# Fitting a nanobody to mitochondrial zinc maintenance protein 1

A largely helical surface that mixes nonpolar and charged side chains poses a chemical problem for a binder. Covering the nonpolar groups releases ordered water, but covering a charge is costly unless it finds a partner. The site considered here was such a surface, on mitochondrial zinc maintenance protein 1 from Pucciniales, and the binder was a nanobody (VHH). All structures and outcomes described were predicted by computation, and none was measured in an assay.

The target sequence, possibly one domain of the protein: MTRSGILRHQAVKVYKQLIRLSDHYPDPSYNLAGKTRECFRSTMSRLEGIQDGTLREEELAKSISKAIFIRKEVEALIFLSRYRELKRRYGDTRHSPN

The starting nanobody: QVQLQESGGGLVQAGGSLRLSCAASGNISSISYMGWYRQAPGKEREFVAGIQFGLTRYADSVKGRFTISRDNAKNTVYLQMNSLKPEDTAVYYCAARRGIFDPYYWGQGTQVTVSS

Modelled complex:
């Protein structure tokens, strides 16, 4: 597998992870899945327009890093939203100090 | 386009309080995040407080002293700043964005000066 092929596989993996997370995103009207697919297609199209292979690989790697950052933010938002919902439903069982 | 307008800055003695406001206007539908950042002279802009989906987050340096709140009906976010210190002196910027894939919009900033 070429270096470019490895990077492309990593990109697909991260974007698929984001799509799976979208079912739990706190704002369903935002359409995270649709925006993720559009972002992926737009990114791949932009990268295909880069003729310098070294620059293209560098830009692909930057795109992967941004997608990983977004995935981590989405995971945090989902976690916090679930925590707030669980605390609201079952908040009488605190373990906090006084 | 989204326009952000900060207000409420000024000069205050250490230990005092200020309340900053940031009103959003323009195409403001679907703004999920609003927050406050600050920049002191010669320093990088730093996060102060944010609110998203009713969840609040604070920088460690301001926890317990600052409170962020949002009035969705007025599309306005507030920063209540209590127990102010000279170290809080900075230009405070309001920020907003629609969602995780969208860019930030920034206000012009409001000066907060805390004297000893």
């Amino acid at each position: 597998m070429t270096r470019s092929g490895i990077l492309r596989h990593q990109a697909v993996k991260v974007y698929k992870q984001l799509i799976r997370l979208s079912d739990h995103y706190p704002d369903p009207s935002y359409n995270l899945a649709g925006k993720t697919r559009e972002c992926f297609r737009s990114t791949m199209s932009r990268l295909e327009g880069i003729q310098d292979g070294t620059l293209r690989e560098e830009e692909l790697a930057k795109s992967i890093s941004k997608a990983i950052f977004i995935r981590k933010e989405v995971e945090a938002l989902i976690f916090l939203s679930r925590y707030r919902e669980l605390k609201r439903r079952y908040g009488d069982t605190r373990h906090s100090p006084n | 386009q989204v326009q952000l307008q900060e207000s409420g800055g000024g000069l205050v003695q250490a230990g005092g309080s200020l309340r900053l406001s940031c009103a959003a206007s323009g195409n403001i539908s679907s703004i999920s995040y609003m927050g406050w950042y600050r920049q002191a002279p010669g320093k990088e802009r730093e996060f102060v407080a944010g609110i998203q989906f009713g969840l609040t987050r604070y920088a460690d340096s301001v926890k317990g002293r600052f409170t962020i709140s949002r009035d969705n009906a007025k599309n306005t976010v507030y920063l209540q700043m209590n127990s102010l210190k000279p170290e809080d002196t900075a230009v405070y910027y309001c920020a907003a964005r629609r969602g995780i894939f969208d860019p930030y919009y920034w206000g012009q900033g409001t000066q907060v000066t805390v004297s000893s």

Residues are numbered sequentially along each chain, not by an antibody scheme. Every substitution was made in the nanobody, and each mutant was built from the running best and compared with it. The starting design had no reliably predicted placement on the target.

## Mutant 1: F53S

The first substitution replaced F53 in CDR2 with serine, trading an aromatic ring for a small hydroxyl group. With the starting pose uncertain, no contacts could be assigned to F53. The mutant ranked worse and was set aside. Its pose was also uncertain, so no particular interaction could explain the difference.

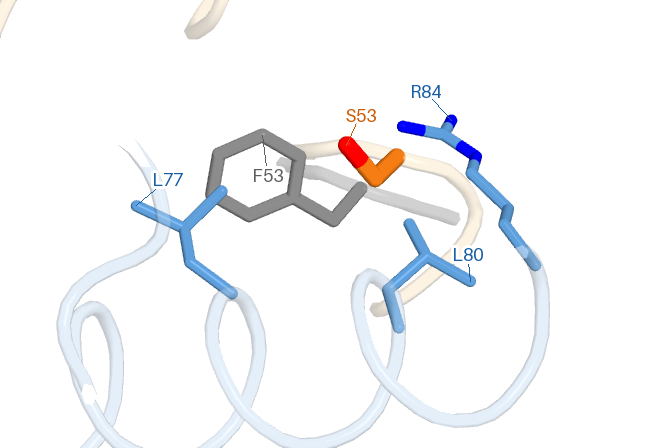
F53S near target L77, L80 and R84, with the old binder laid onto the new pose; in the close-ups, the old side chain is gray, the new one orange and target residues blue. Dashes in these pictures mark polar contacts in a single prediction; the text counts only contacts that most of the models share.

## Mutant 2: D102T

In CDR3, D102, likewise without known contacts, became threonine, which removed a negative charge. Predicted binding was weaker, and the starting design remained the running best. Again the model settled on no dependable complex from which to read a cause.

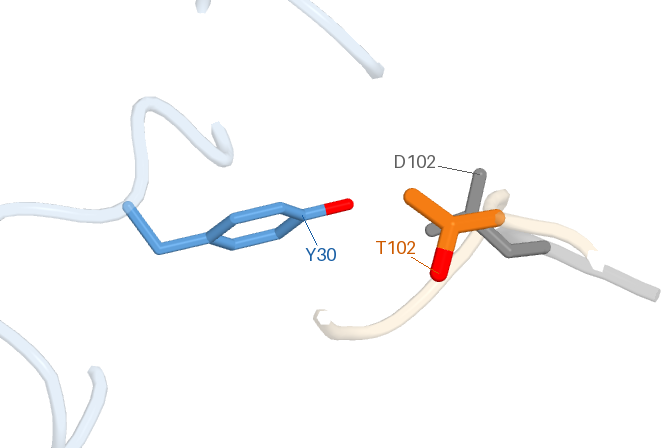
D102T shown with target Y30.

## Mutant 3: F53L and I100L

Leucine replaced both F53 in CDR2 and I100 in CDR3, neither of which had an established partner on the target. This mutant ranked far better and became the running best.

A well-defined pose now appeared. Binder L53 lay against the target loop residues Y25, P26 and D27, and its backbone hydrogen-bonded to target R84. Binder L100 rested on target Y25, E73 and V74, with a backbone hydrogen bond to target Y30. Leucine is nonpolar like the residues it replaced, but it is not flat like phenylalanine and branches farther from the backbone than isoleucine. A better fit of shape was therefore plausible, although neither substitution could be credited alone.

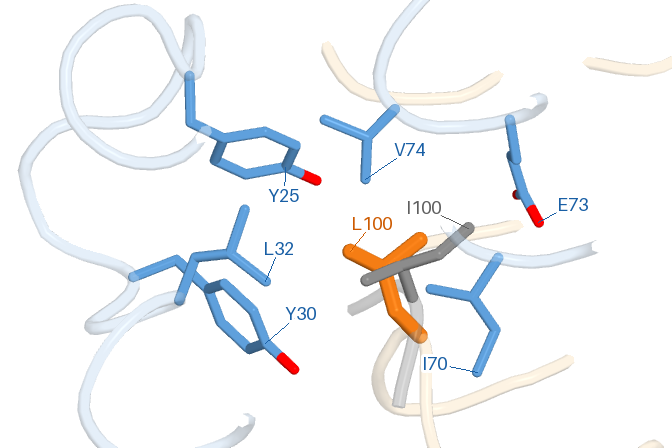
I100L among target Y25, Y30, L32, I70, E73 and V74.

## Mutant 4: R57H

R57 in CDR2, which lay against target L80, was changed to histidine. Predicted binding fell sharply, and arginine was kept. H57 only grazed target L77 and L80. Elsewhere, binder T56 lost a backbone hydrogen bond to target N98, and binder L100 lost contact with target V74. The shorter, mostly neutral histidine probably could not reproduce arginine's reach, and the disturbance seemed to spread across the interface.

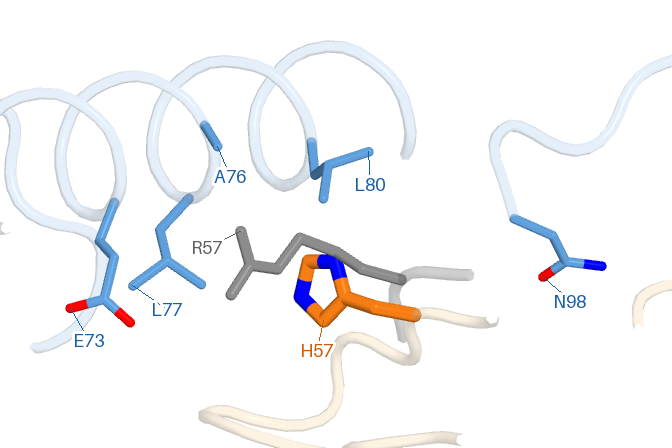
R57H with target E73, A76, L77, L80 and N98.

## Mutant 5: Y58M and G99P

Methionine replaced Y58 in CDR2, which contacted target N98, and proline replaced G99 in CDR3, which brushed target Y30. The pair ranked far worse and was dropped. The mutant could no longer be placed reliably. Proline may have constrained the backbone just before binder L100, but the loss of the tyrosine ring could also have contributed.

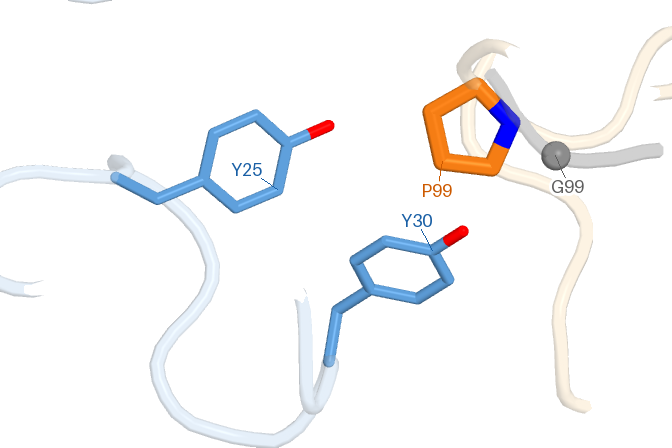
G99P beside target Y25 and Y30.

## Mutant 6: G54Y

G54 in CDR2 made a backbone hydrogen bond to target R84, and substitution with tyrosine gave it a large side chain. Binding was predicted to be much weaker, so glycine stayed. Y54 made only marginal contact with R84, without the hydrogen bond. Glycine permits backbone conformations that are unfavorable for other residues, and this loop may have needed that freedom, or simply the space.

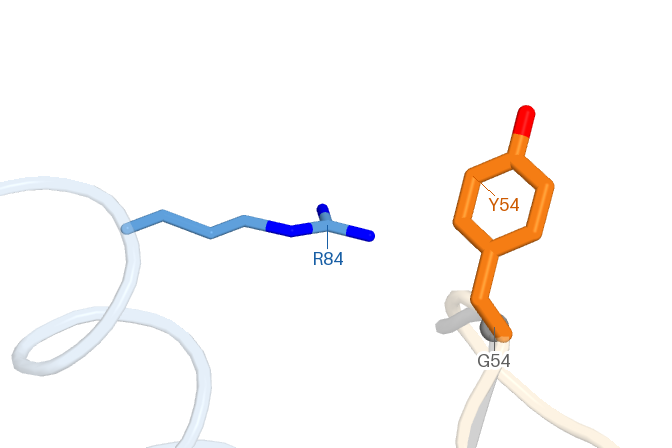
G54Y near target R84, with the old binder laid onto the new pose.

## Mutant 7: L55V

L55 in CDR2 sat on a helical patch formed by target L77, L80, S81 and R84. Changing it to valine kept the position nonpolar while removing one carbon. The mutant ranked far below the running best and was discarded. No credible pose remained. Valine is shorter and branches next to the backbone, so it probably could not reach into the patch as leucine did.

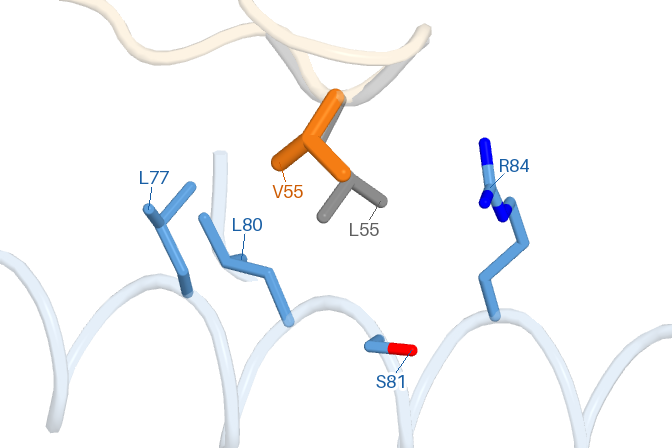
L55V with target L77, L80, S81 and R84, the mutant laid onto the earlier design's pose.

## Mutant 8: L55T

The same leucine, with its contacts to target L77, L80, S81 and R84, was next replaced by threonine, whose hydroxyl can form hydrogen bonds. Predicted binding was again much weaker, the pose became uncertain, and L55 was retained. Threonine and valine have similar shapes but differ in polarity, so their shared outcome suggested that being nonpolar was not enough and that length or branching mattered.

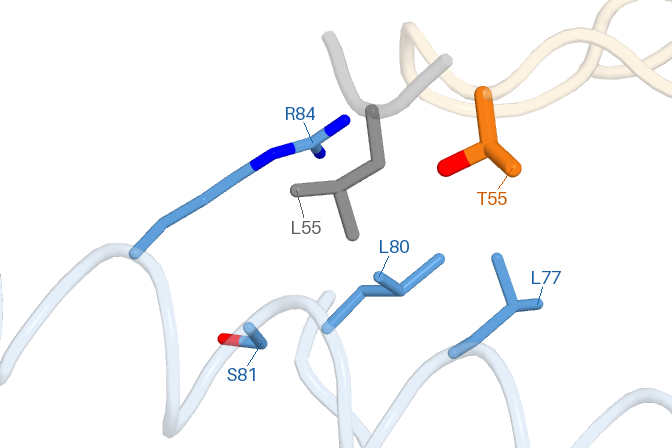
L55T with target L77, L80, S81 and R84.

## Mutant 9: Y58I and D102A

Y58, in contact with target N98, became isoleucine, while D102, which had no persistent target contact, became alanine. The combination ranked worse and was not carried forward. Neither new residue engaged the target consistently, although binder R57 gained a salt bridge with target E73. Losing the N98 contact may have outweighed this gain, or D102 may have helped indirectly. In either case, a new salt bridge did not guarantee a better design.

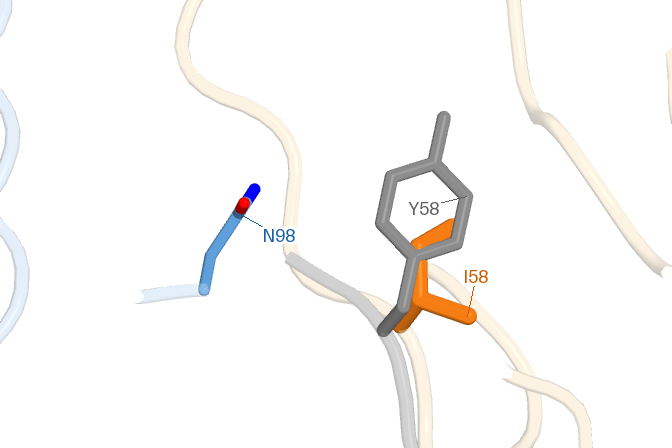
Y58I shown with target N98.

## Mutant 10: L53G

Binder L53 covered target Y25, P26 and D27 and hydrogen-bonded through its backbone to target R84. Glycine removed the side chain altogether. A large drop in predicted binding followed, and leucine stayed. The mutant had no dependable pose, suggesting that the leucine's nonpolar contact with the target loop helped to hold CDR2 in place. Added backbone flexibility may also have been costly.

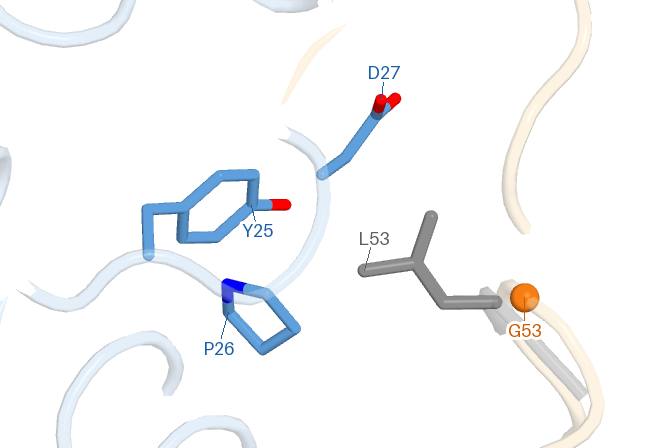
L53G with target Y25, P26 and D27, the mutant laid onto the earlier design's pose.

## Mutant 11: S32G

S32 in CDR1, which had no lasting contact with the target, was changed to glycine. The mutant ranked better and took over as the running best. G32 also stayed clear of the target, but binder R57 gained a salt bridge with target E73, and binder L100 now packed against target Y30. The benefit was presumably indirect, with the smaller, more flexible residue letting nearby loops settle differently.

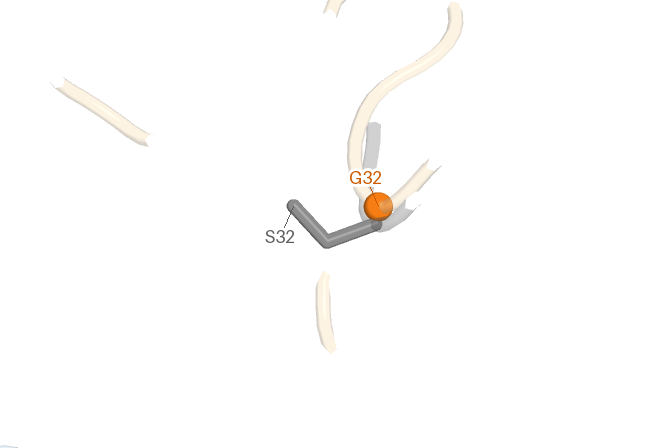
S32G, with no target residue close enough to be drawn.

## Mutant 12: R57H

Histidine was introduced at position 57 in a background where the arginine both lay against target L80 and formed a salt bridge with target E73. Predicted binding was far weaker, and R57 was kept. H57 made no sustained target contact. Histidine had now fared poorly whether or not the parent showed the salt bridge, which suggested that arginine's length mattered as well as its charge.

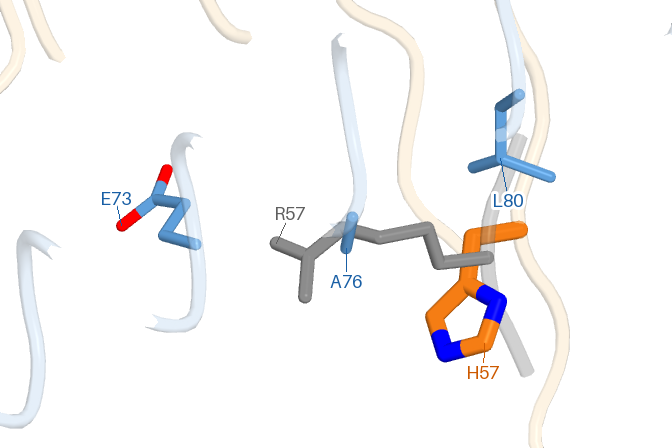
R57H with target E73, A76 and L80.

## Mutant 13: G54S

Serine, with only a small side chain, replaced G54, the backbone hydrogen-bond partner of target R84. This mutant ranked worse and was left behind. S54 preserved the hydrogen bond, but the salt bridge from binder R57 to target E73 and the packing of binder L100 on target Y30 were both lost. Even a small side chain here apparently shifted the fit elsewhere.

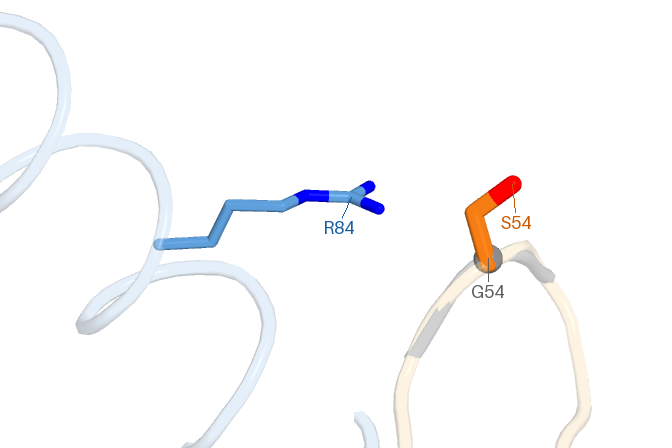
G54S beside target R84.

## Mutant 14: F101Q

F101 in CDR3 nestled among target L32, K35, T36, C39 and I70. It was replaced by glutamine, which is fairly long but polar. The result ranked far worse, so phenylalanine remained. The model could not position the mutant with confidence. The ring had probably acted as an anchor in a largely nonpolar pocket, where an amide would give up water without gaining equivalent packing.

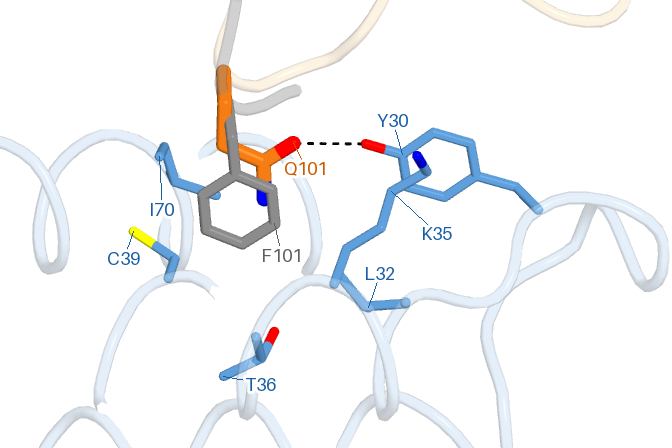
F101Q among target Y30, L32, K35, T36, C39 and I70.

## Mutant 15: Y33F

Y33 in CDR1 made only glancing contact with target E73, and substitution with phenylalanine removed just its hydroxyl. Predicted binding was stronger, making this mutant the running best. F33 touched E73 just as lightly, so its contacts did not explain the gain. One possibility was that the hydroxyl had been partly buried without a good hydrogen-bond partner.

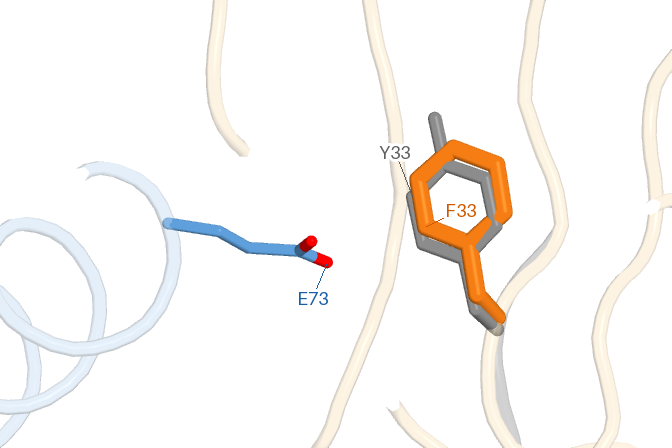
Y33F near target E73.

## Mutant 16: F101E

In the running best, F101 contacted target L18 as well as L32, K35, T36, C39 and I70. Glutamate put a negative charge at this position. The mutant ranked far worse and was rejected. As with glutamine, no reliable pose survived. Target K35 might have offered a countercharge, but the two results together suggested that the pocket called for nonpolar bulk.

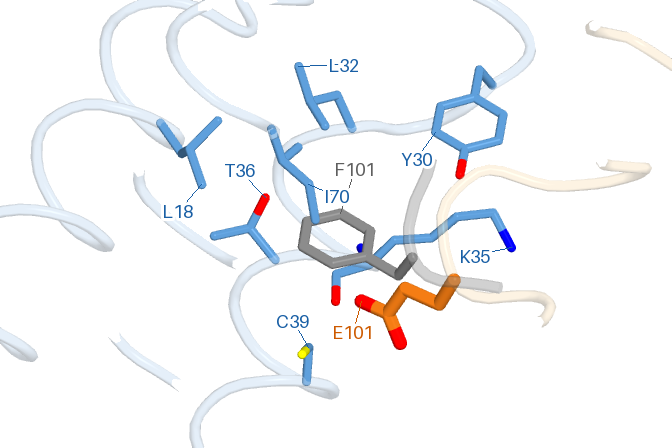
F101E with target L18, Y30, L32, K35, T36, C39 and I70, the mutant laid onto the earlier design's pose.

## Mutant 17: G54W

G54, still hydrogen-bonded through its backbone to target R84, was changed to tryptophan. Predicted binding weakened greatly, and glycine was retained. Yet W54 kept the hydrogen bond and added packing against target P26 and D27, so the contacts alone did not account for the outcome. With serine and tyrosine also ranking below glycine, the likeliest explanation was that a side chain strained or crowded this loop.

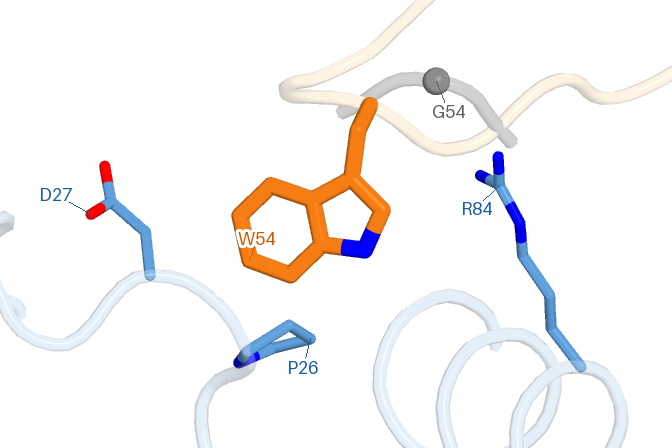
W54 of the G54W substitution beside target P26, D27 and R84.

## Mutant 18: L55M and L100V

Methionine replaced L55, which lay on target L77, L80, S81 and R84. Valine replaced L100, which contacted target Y25, Y30, E73 and V74 and made a backbone hydrogen bond to Y30. Together they ranked far worse, leaving the running best unchanged.

M55 no longer touched L77. V100 contacted target I70, E73 and V74 but lost Y25 and Y30. Binder F101 and D102 picked up hydrogen bonds to Y30, and D102 also packed against it, while the salt bridge from binder R57 to target E73 disappeared. The rearranged contacts seemingly did not make up for those lost, though the cost could not be divided between the two substitutions.

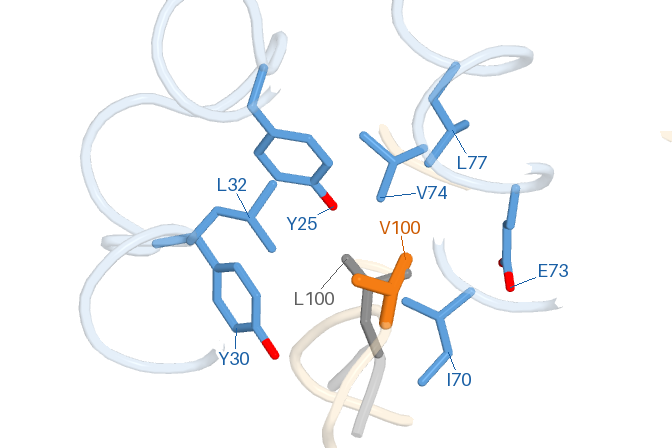
L100V among target Y25, Y30, L32, I70, E73, V74 and L77.

## The resulting design

The best design overall was mutant 15, which carried S32G, Y33F, F53L and I100L. It ranked far better than the starting nanobody and had a confidently predicted interface.

Its sequence: QVQLQESGGGLVQAGGSLRLSCAASGNISSIGFMGWYRQAPGKEREFVAGIQLGLTRYADSVKGRFTISRDNAKNTVYLQMNSLKPEDTAVYYCAARRGLFDPYYWGQGTQVTVSS

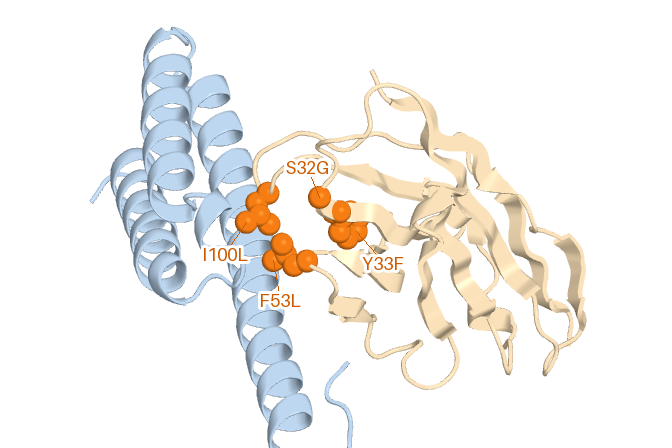
The whole final complex, with the target pale blue, the binder pale orange and the side chains that differ from the start shown as orange spheres.

## What this target wants from a binder

The predictions favored nonpolar side chains of particular shapes in CDR2 and CDR3. Binder F101 occupied the pocket of target L18, L32, K35, T36, C39 and I70, while binder L100 bridged target Y25, Y30, E73 and V74 and hydrogen-bonded through its backbone to Y30. In CDR2, L53 covered the target loop from Y25 to D27, and L55 lay on target L77, L80, S81 and R84.

Around these anchors, the predictions favored glycine at binder position 54, with its backbone bonded to target R84, and a long, positive arginine at 57, reaching target E73 and L80. Binder R97 also paired with E73, and binder Q52 rested on target L77, although neither was varied. In CDR1, glycine at 32 and phenylalanine at 33 were preferred despite little or no direct contact.

The changes to avoid, by these predictions, were polar or charged residues at binder position 101, short β-branched residues at 55, very small residues at 53, histidine at 57 and added side chains at 54, especially bulky ones. Additional contacts were no assurance of stronger predicted binding, which seemed to depend more on how well the loops fitted the site together.